Q: The target is a bacterial carboxymuconolactone decarboxylase-like domain-containing protein.

Target sequence: MTSDLFNSDGYQDRQKWDLGAWPEMYDRLKELRMTVFTAEPGLQLNLMVFTIASQAAGCRHCTAHGAYGLANFGVPIAKVQALWEFADSPMFSPRERAALSFAAAAGSTPRSVTPEHHAELRSHFSDAEVRTLLSAASIAGFMNTYNDSLATVTDQASVDWASQYLAPLGWDVGKHVGQRHEQRLQGPPGT

Starting binder: DEEEEKEERLIDTFYFFFDEDNIKKILKYLKNVKSIDDIDFSELGLDSPSSKAIVKKMFDVYKGR

The predicted pose of the binder on its target:
């Protein structure tokens, strides 16, 4: 029988409740993301925080999109693949490891951020930069909850990319499968 | 064909920040821009530092990082 234990067919109607289906809220979300992700310490690290927090929360949809975005923003594939081993990989600086350790804790269930995470962040980042990193992880939480609750069907481009580059590392699309409705909304679902 | 595939990837990437129509408008404008310093943000209707930063990133990615 099919090995797919999940699909989105029994979840809420994407056309009604996708992130993109409420234009006013969606516009505010895009503005918020633009403000946060362009702030120091910079788009790549901010998106790495988003991606690690998403993975820690179990949001396969947001993990695939975050990683795909990193590759599209010019992060080498090898470094994107090494994200899962950021603590030990030589591709990550102590500064990056501090941010990613925080992100993993901020995204976990239950959340596990400690004073030690804060001390490590302050040793590498300004107050403004810490605020950015907190905000990037928080946006991940918002989107993770939204997309997981709807089992948002992940777009084929992201699934194809993640199947090639993330699946060997243990990623799978999970419940974010099913009939992909003709897109009347602008852009990929749940983004 | 190669240009069309690149445009689609850019839309998928930058949709995080702008809707698709805005991305297409920006990319059409950027086609004829030779230097990042030549970007006229007022012509694009952009006035926030954040939106300008994203467009500069789009230029870098579009023109080959």
């Amino acid at each position: 029988m099919t090995s797919d234990l999940f699909n989105s067919d029994g979840y809420q109607d994407r056309q009604k409740w996708d992130l993109g289906a409420w234009p006013e809220m969606y516009d505010r979300l895009k503005e918020l993301r633009m403000t946060v992700f362009t702030a120091e310490p910079g788009l790549q690290l901010n998106l790495m925080v988003f991606t690690i927090a998403s993975q820690a929360a179990g949001c396969r949809h947001c993990t695939a999109h975050g990683a795909y975005g990193l590759a599209n923003f010019g992060v080498p594939i090898a470094k994107v693949q090494a994200l899962w081993e950021f603590a030990d990989s030589p591709m990550f600086s102590p500064r990056e490891r501090a941010a990613l350790s925080f992100a993993a804790a901020a995204g976990s269930t239950p959340r596990s951020v400690t004073p030690e995470h804060h001390a490590e962040l302050r040793s590498h980042f300004s107050d403004a930069e810490v605020r950015t990193l907190l905000s990037a992880a928080s946006i991940a939480g918002f989107m993770n909850t939204y997309n997981d609750s709807l089992a948002t069907v992940t777009d084929q481009a992201s699934v194809d990319w993640a199947s090639q580059y993330l699946a060997p590392l243990g990623w799978d699309v999970g419940k974010h499968v099913g009939q992909r409705h003709e897109q009347r909304l602008q852009g990929p679902p749940g983004t | 064909d190669e240009e069309e595939e690149k445009e689609e990837r850019l839309i998928d990437t930058f949709y995080f920040f702008f809707d698709e129509d805005n991305i297409k408008k920006i990319l059409k404008y950027l086609k004829n821009v030779k230097s990042i310093d030549d970007i006229d943000f007022s012509e694009l209707g952009l006035d926030s530092p954040s939106s300008k930063a994203i467009v500069k990133k789009m230029f870098d990615v579009y023109k080959g990082r």

A: All structures and binding effects here are computed predictions, untested by experiment.

Q: Would you keep or drop the binder variant p.Phe16Tyr + p.Lys57Ile?

A: Drop it; predicted binding suffers greatly. In the binder's first helix, Phe16 rests against target Arg33, Phe37, Phe50 and Met143. Tyrosine hydrogen-bonds to target His65 but leaves the last three, perhaps because its hydroxyl suits that greasy pocket poorly. Ile57 also loses lysine's hydrogen bond to the target's Phe73 backbone, so the blame may be shared.

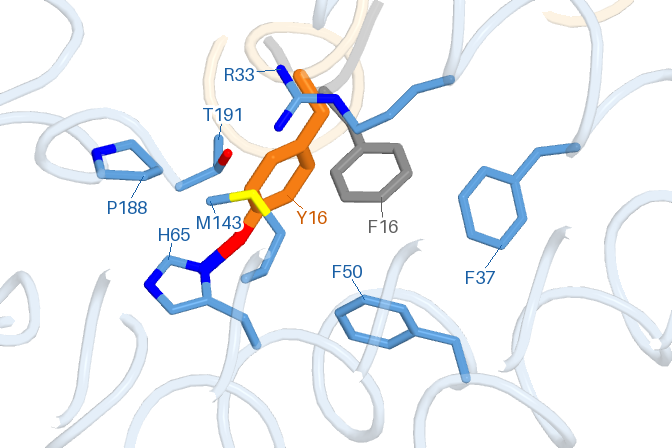
p.Phe16Tyr near target Arg33, Phe37, Phe50 and His65, with the old side chain gray, the new orange and target residues blue. Here and below, any dashes link polar atoms that lie close in one sampled model; the text counts only contacts that most of the models share.

Q: Will p.Arg9Leu + p.Tyr15Trp + p.Phe18Asp + p.Asp19Tyr let the binder engage more strongly?

A: No, far less strongly, by prediction, and no reliable pose emerges. Binder Tyr15 originally touches target Tyr26, Gln186, Gly187, Pro188 and Thr191, while Phe18 covers target Met34. Aspartate may be a poor partner for methionine, but no single mutation is isolated.

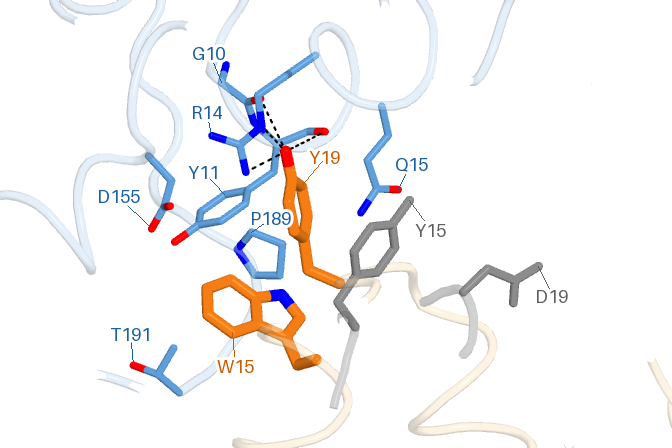
p.Tyr15Trp and p.Asp19Tyr with target Tyr11, Arg14, Asp155 and Thr191.

Q: Is p.Asp12Asn + p.Ile54Tyr a tighter or looser binder than the baseline?

A: Much looser, as modelled, with its placement uncertain. Binder Asp12 only grazes the target, whereas Ile54, in the third helix, sits against target Thr38. A bulky ring might not fit there.

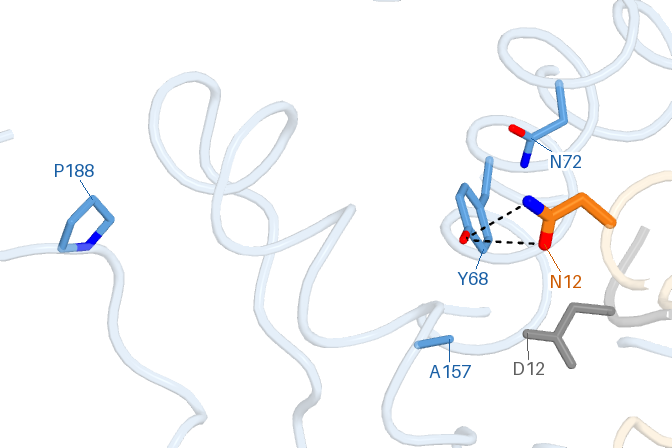
p.Asp12Asn with target Tyr68, Asn72, Ala157 and Pro188.

Q: Keep or drop p.Phe14Leu + p.Phe16Val + p.Asp19Asn + p.Asp21Pro?

A: Drop it; computed binding falls sharply, leaving no dependable pose. The binder gives up the Phe14 ring against target Phe73 and the pocket-filling Phe16. Proline could also disturb its second helix.

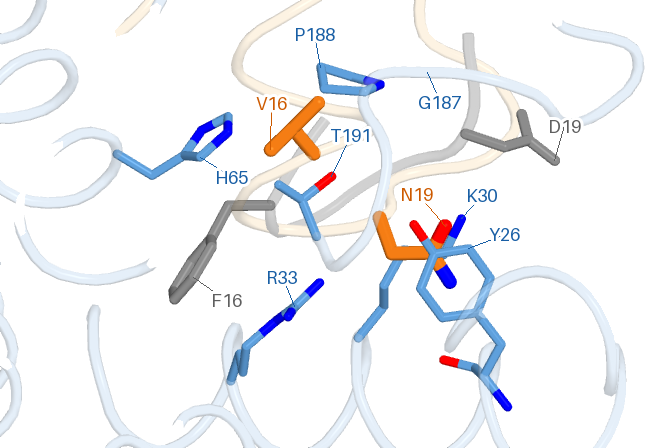
p.Phe16Val and p.Asp19Asn, laid onto the earlier design's pose, with target Lys30, Arg33 and His65.

Q: Will p.Phe17Glu + p.Asp21Arg strengthen engagement?

A: No, it is predicted to be far weaker, and the binder finds no convincing position. Its Phe17 normally lies among target Arg33, Met34, Phe37 and Leu43. Asp21 is peripheral, so a charge in that largely hydrophobic patch is the likelier problem.

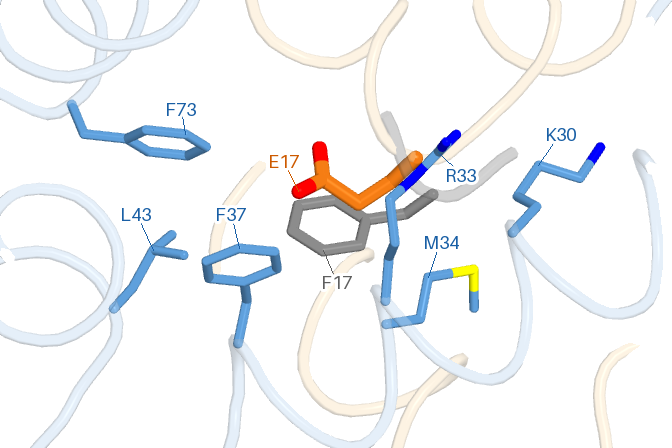
p.Phe17Glu with target Arg33, Met34, Phe37 and Leu43.

Q: Tighter or looser with p.Tyr15Phe + p.Phe16Ala + p.Phe17Met + p.Glu20Ile?

A: Far looser in the prediction, without a trustworthy pose. The binder loses both central rings, at 16 and 17, along with the Tyr15 hydroxyl that bonds to the target. Alanine probably leaves the pocket empty.

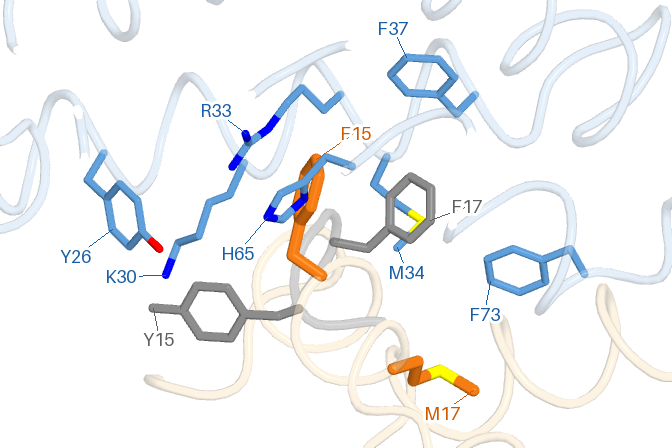
p.Tyr15Phe and p.Phe17Met with target Tyr26, Arg33, Met34 and Phe37.

Q: Would you keep p.Asp1Ser + p.Tyr15Gly + p.Asp21Lys + p.Ala53Phe?

A: Drop it; expected binding suffers. Binder Phe53 adds target Leu43 to alanine's contact with Thr38, but Gly15 surrenders tyrosine's contacts and may loosen the helix. Binder Lys57 also loses its hydrogen bond. Positions 1 and 21 make no lasting contact.

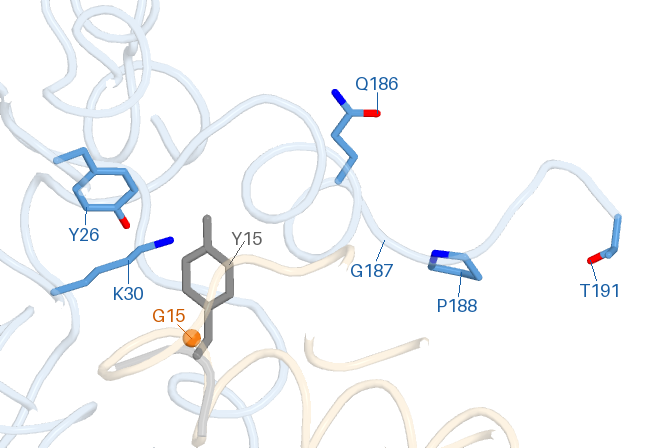
p.Tyr15Gly with target Tyr26, Gln186, Pro188 and Thr191.

Q: Will p.Asp12Ile + p.Ile54Leu let it engage more strongly?

A: Yes, more strongly, by prediction, and this design becomes the baseline. Binder Ile12 settles against target Tyr68, where aspartate merely brushed Ala157 and Pro188. Leu54 keeps target Thr38 and also reaches Met34. Both plausibly bury more hydrophobic surface, though their shares are unknown.

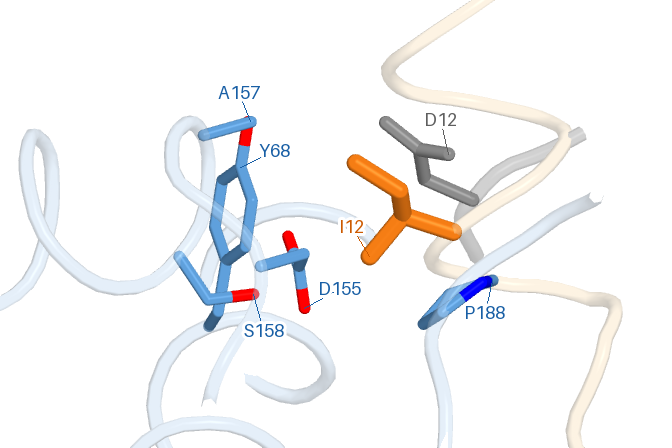
p.Asp12Ile with target Tyr68, Ala157 and Pro188.

Q: Against that baseline, is p.Glu8Met + p.Arg9Leu + p.Phe14Tyr + p.Phe17Leu tighter or looser?

A: Much looser, as computed, and the pose is unresolved. The mutations alter binder Arg9 against target Asn72, Phe14 against target Phe73, and Phe17. Leucine may not cover the patch that Phe17 does, but the causes are entangled.

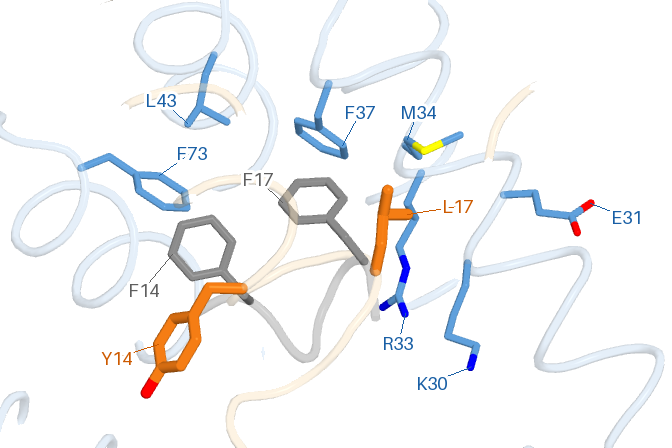
p.Phe17Leu and p.Phe14Tyr with target Met34, Phe37, Leu43 and Phe73.

Q: Keep or drop p.Tyr15Gln + p.Phe16Glu?

A: Drop it; predicted binding suffers badly. Binder Glu16 forms a salt bridge with target Arg33 but abandons Phe37, Phe50 and Met143, and Gln15 retains only glancing contacts. An ion pair apparently cannot make up for the lost packing.

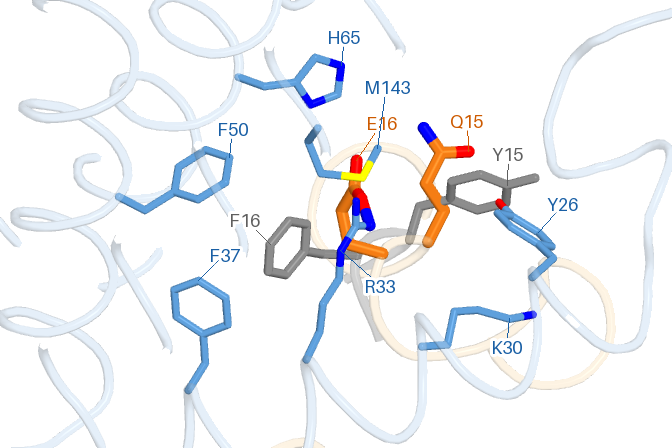
p.Phe16Glu and p.Tyr15Gln with target Tyr26, Arg33, Phe37 and Phe50.

Q: Will p.Lys6Leu + p.Ser50Arg make engagement stronger?

A: No, modelled binding is about as strong, so the baseline stays. Binder Arg50 preserves serine's contact with target Met34 and hydrogen bond to Thr38, and adds a bond to the Thr35 backbone. That extra contact brings no evident benefit. Position 6 stays off the interface.

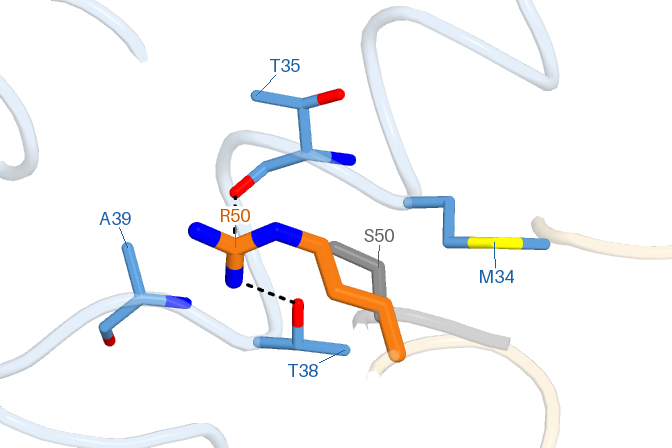
p.Ser50Arg with target Met34, Thr35 and Thr38.

Q: Is p.Phe16Met + p.Ser50Arg tighter or looser?

A: Looser, by prediction. Binder Met16 holds on to target Arg33 but misses Phe37, Phe50 and Met143. Since Arg50 is tolerated in the previous design, methionine is the likely cause: hydrophobicity without the ring seems insufficient.

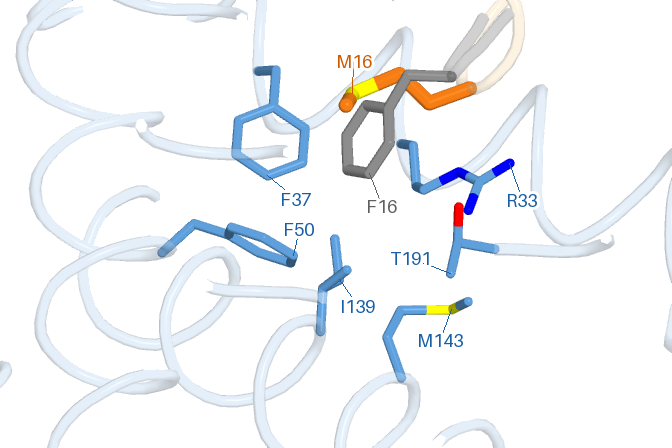
p.Phe16Met with target Arg33, Phe37, Phe50 and Met143.

Q: Would you keep or drop p.Ile12Tyr + p.Tyr15His?

A: Either way; computed binding hardly shifts, and the baseline stands. Binder Tyr12 keeps target Tyr68 and adds hydrogen bonds to His65 and Ser158. His15 bonds to target Thr191 but lets go of Tyr26 and Gly187. Gains and losses may cancel.

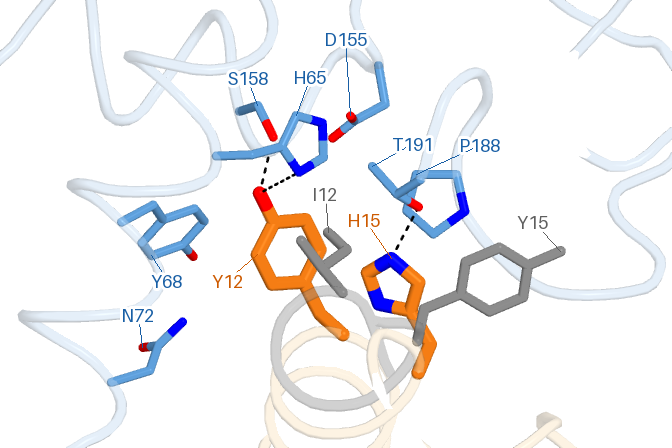
p.Tyr15His and p.Ile12Tyr with target His65, Tyr68, Ser158 and Thr191.

Q: Will p.Arg9Met + p.Phe16Leu + p.Phe17Ile + p.Leu54His engage the target more strongly?

A: No, far less strongly in the model, which cannot place the binder with confidence. Aliphatic chains replace both central rings, and a more polar histidine replaces the leucine against target Met34 and Thr38. Either change could spoil the fit.

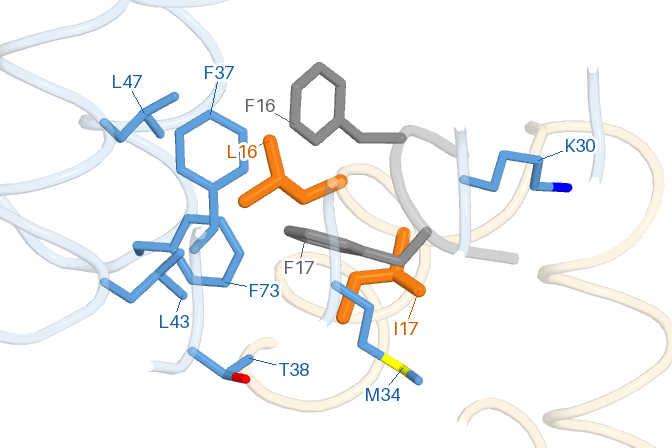
p.Phe16Leu and p.Phe17Ile with target Met34, Phe37 and Leu43.

Q: Tighter or looser with p.Tyr15Ser + p.Asp19Ser + p.Ala53Phe + p.Arg65Gln?

A: Tighter, as predicted, and it becomes the baseline. Binder Phe53 lies on target Thr38 and Leu43, where alanine had no stable contact in the previous baseline. Ser15 sheds most of tyrosine's packing, but its backbone bonds to target Lys30, and binder Glu20 gains a backbone bond with target Gln186. Positions 19 and 65 make little or no contact. Phe53 also appears in the weaker Gly15 design, so the credit belongs to the combination.

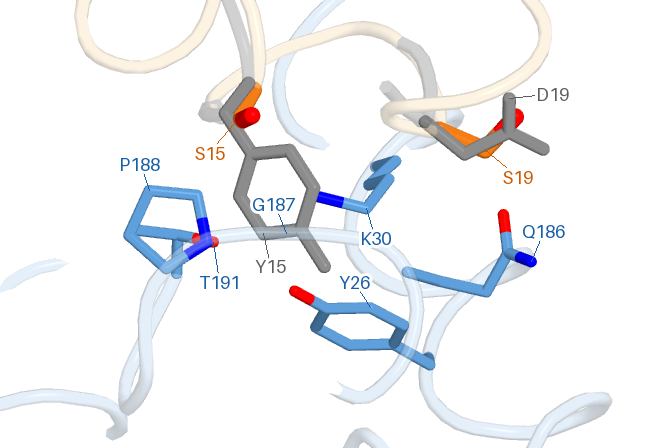
p.Tyr15Ser and p.Asp19Ser with target Tyr26, Lys30, Gln186 and Thr191.

Q: Keep or drop p.Glu20Arg + p.Val61Leu?

A: Either way; expected binding is about level, and the baseline remains. Binder Arg20 forfeits glutamate's salt bridge with target Arg184 and its bonds to Gln186 and Gly187. Leu61 reaches target Phe73, where valine only skimmed Asn72, which may compensate.

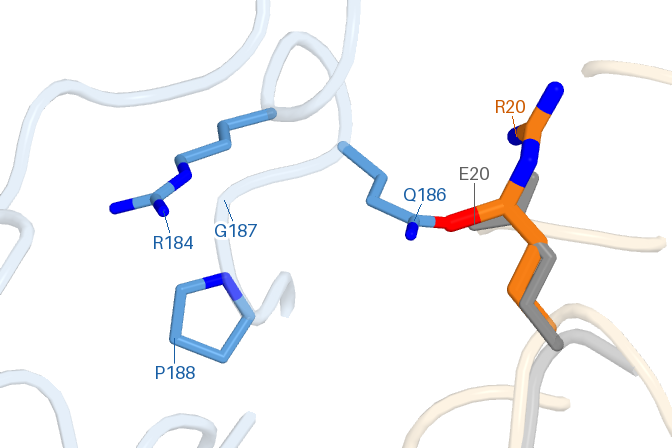
p.Glu20Arg with target Arg184, Gln186 and Gly187.

Q: Will p.Ile11Val + p.Ile12Tyr + p.Phe17Tyr + p.Ser50Ala let it engage more strongly?

A: No, less strongly, by prediction. Binder Tyr12 again bonds to target His65 and Ser158, but Tyr17 loses target Leu43 and Ala50 loses the hydrogen bond to target Thr38. Val11 gives up only faint contacts. Tyr12 is tolerated earlier, so suspicion falls on 17 and 50.

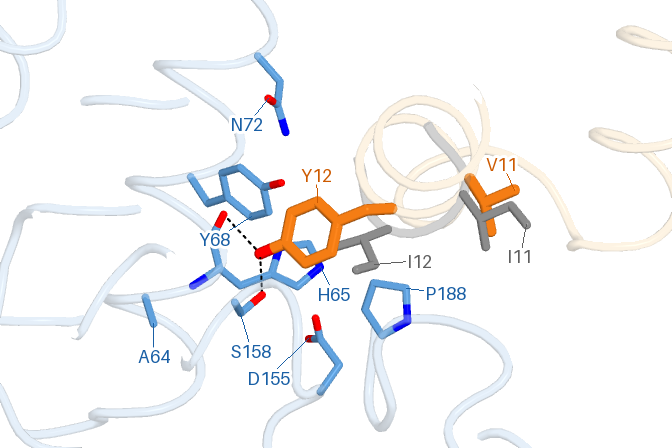
p.Ile12Tyr and p.Ile11Val with target His65, Tyr68 and Ser158.

Q: Which design is best overall?

A: The one carrying p.Asp12Ile + p.Tyr15Ser + p.Asp19Ser + p.Ala53Phe + p.Ile54Leu + p.Arg65Gln. It is predicted to bind far better than the start, with a confidently modelled interface.

Its sequence: DEEEEKEERLIITFSFFFSEDNIKKILKYLKNVKSIDDIDFSELGLDSPSSKFLVKKMFDVYKGQ

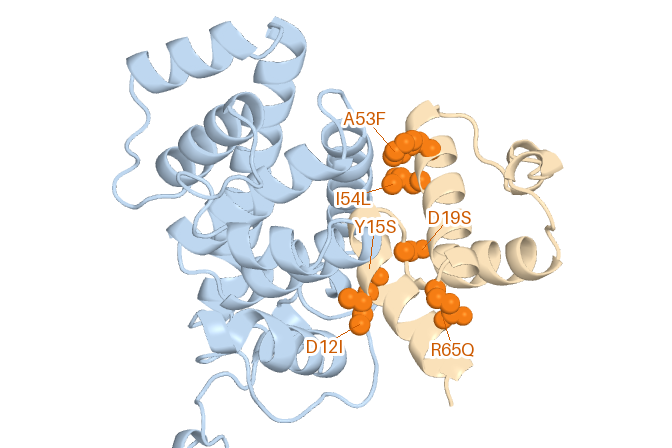
The final complex, target pale blue and binder pale orange, with side chains that differ from the start as orange spheres.

Q: What does this target want from a binder?

A: The predictions favor phenylalanine at binder positions 16 and 17, the first against target Phe37, Phe50 and Met143, the second against Met34, Phe37 and Leu43. Every design replacing either fares worse, though always alongside other mutations. Around them, binder Thr13 bonds to target Asn72, Phe14 meets Phe73, and Phe18 covers Met34.

The favored designs extend this hydrophobic surface with binder Ile12 on target Tyr68, and Phe53 and Leu54 around target Thr38. Binder position 50 appears to suit a side chain that can hydrogen-bond, while 15 can be small and polar.

The predictions argue against charged, smaller or hydroxyl-bearing replacements for the two central rings, and against giving up their packing for a hydrogen bond or salt bridge.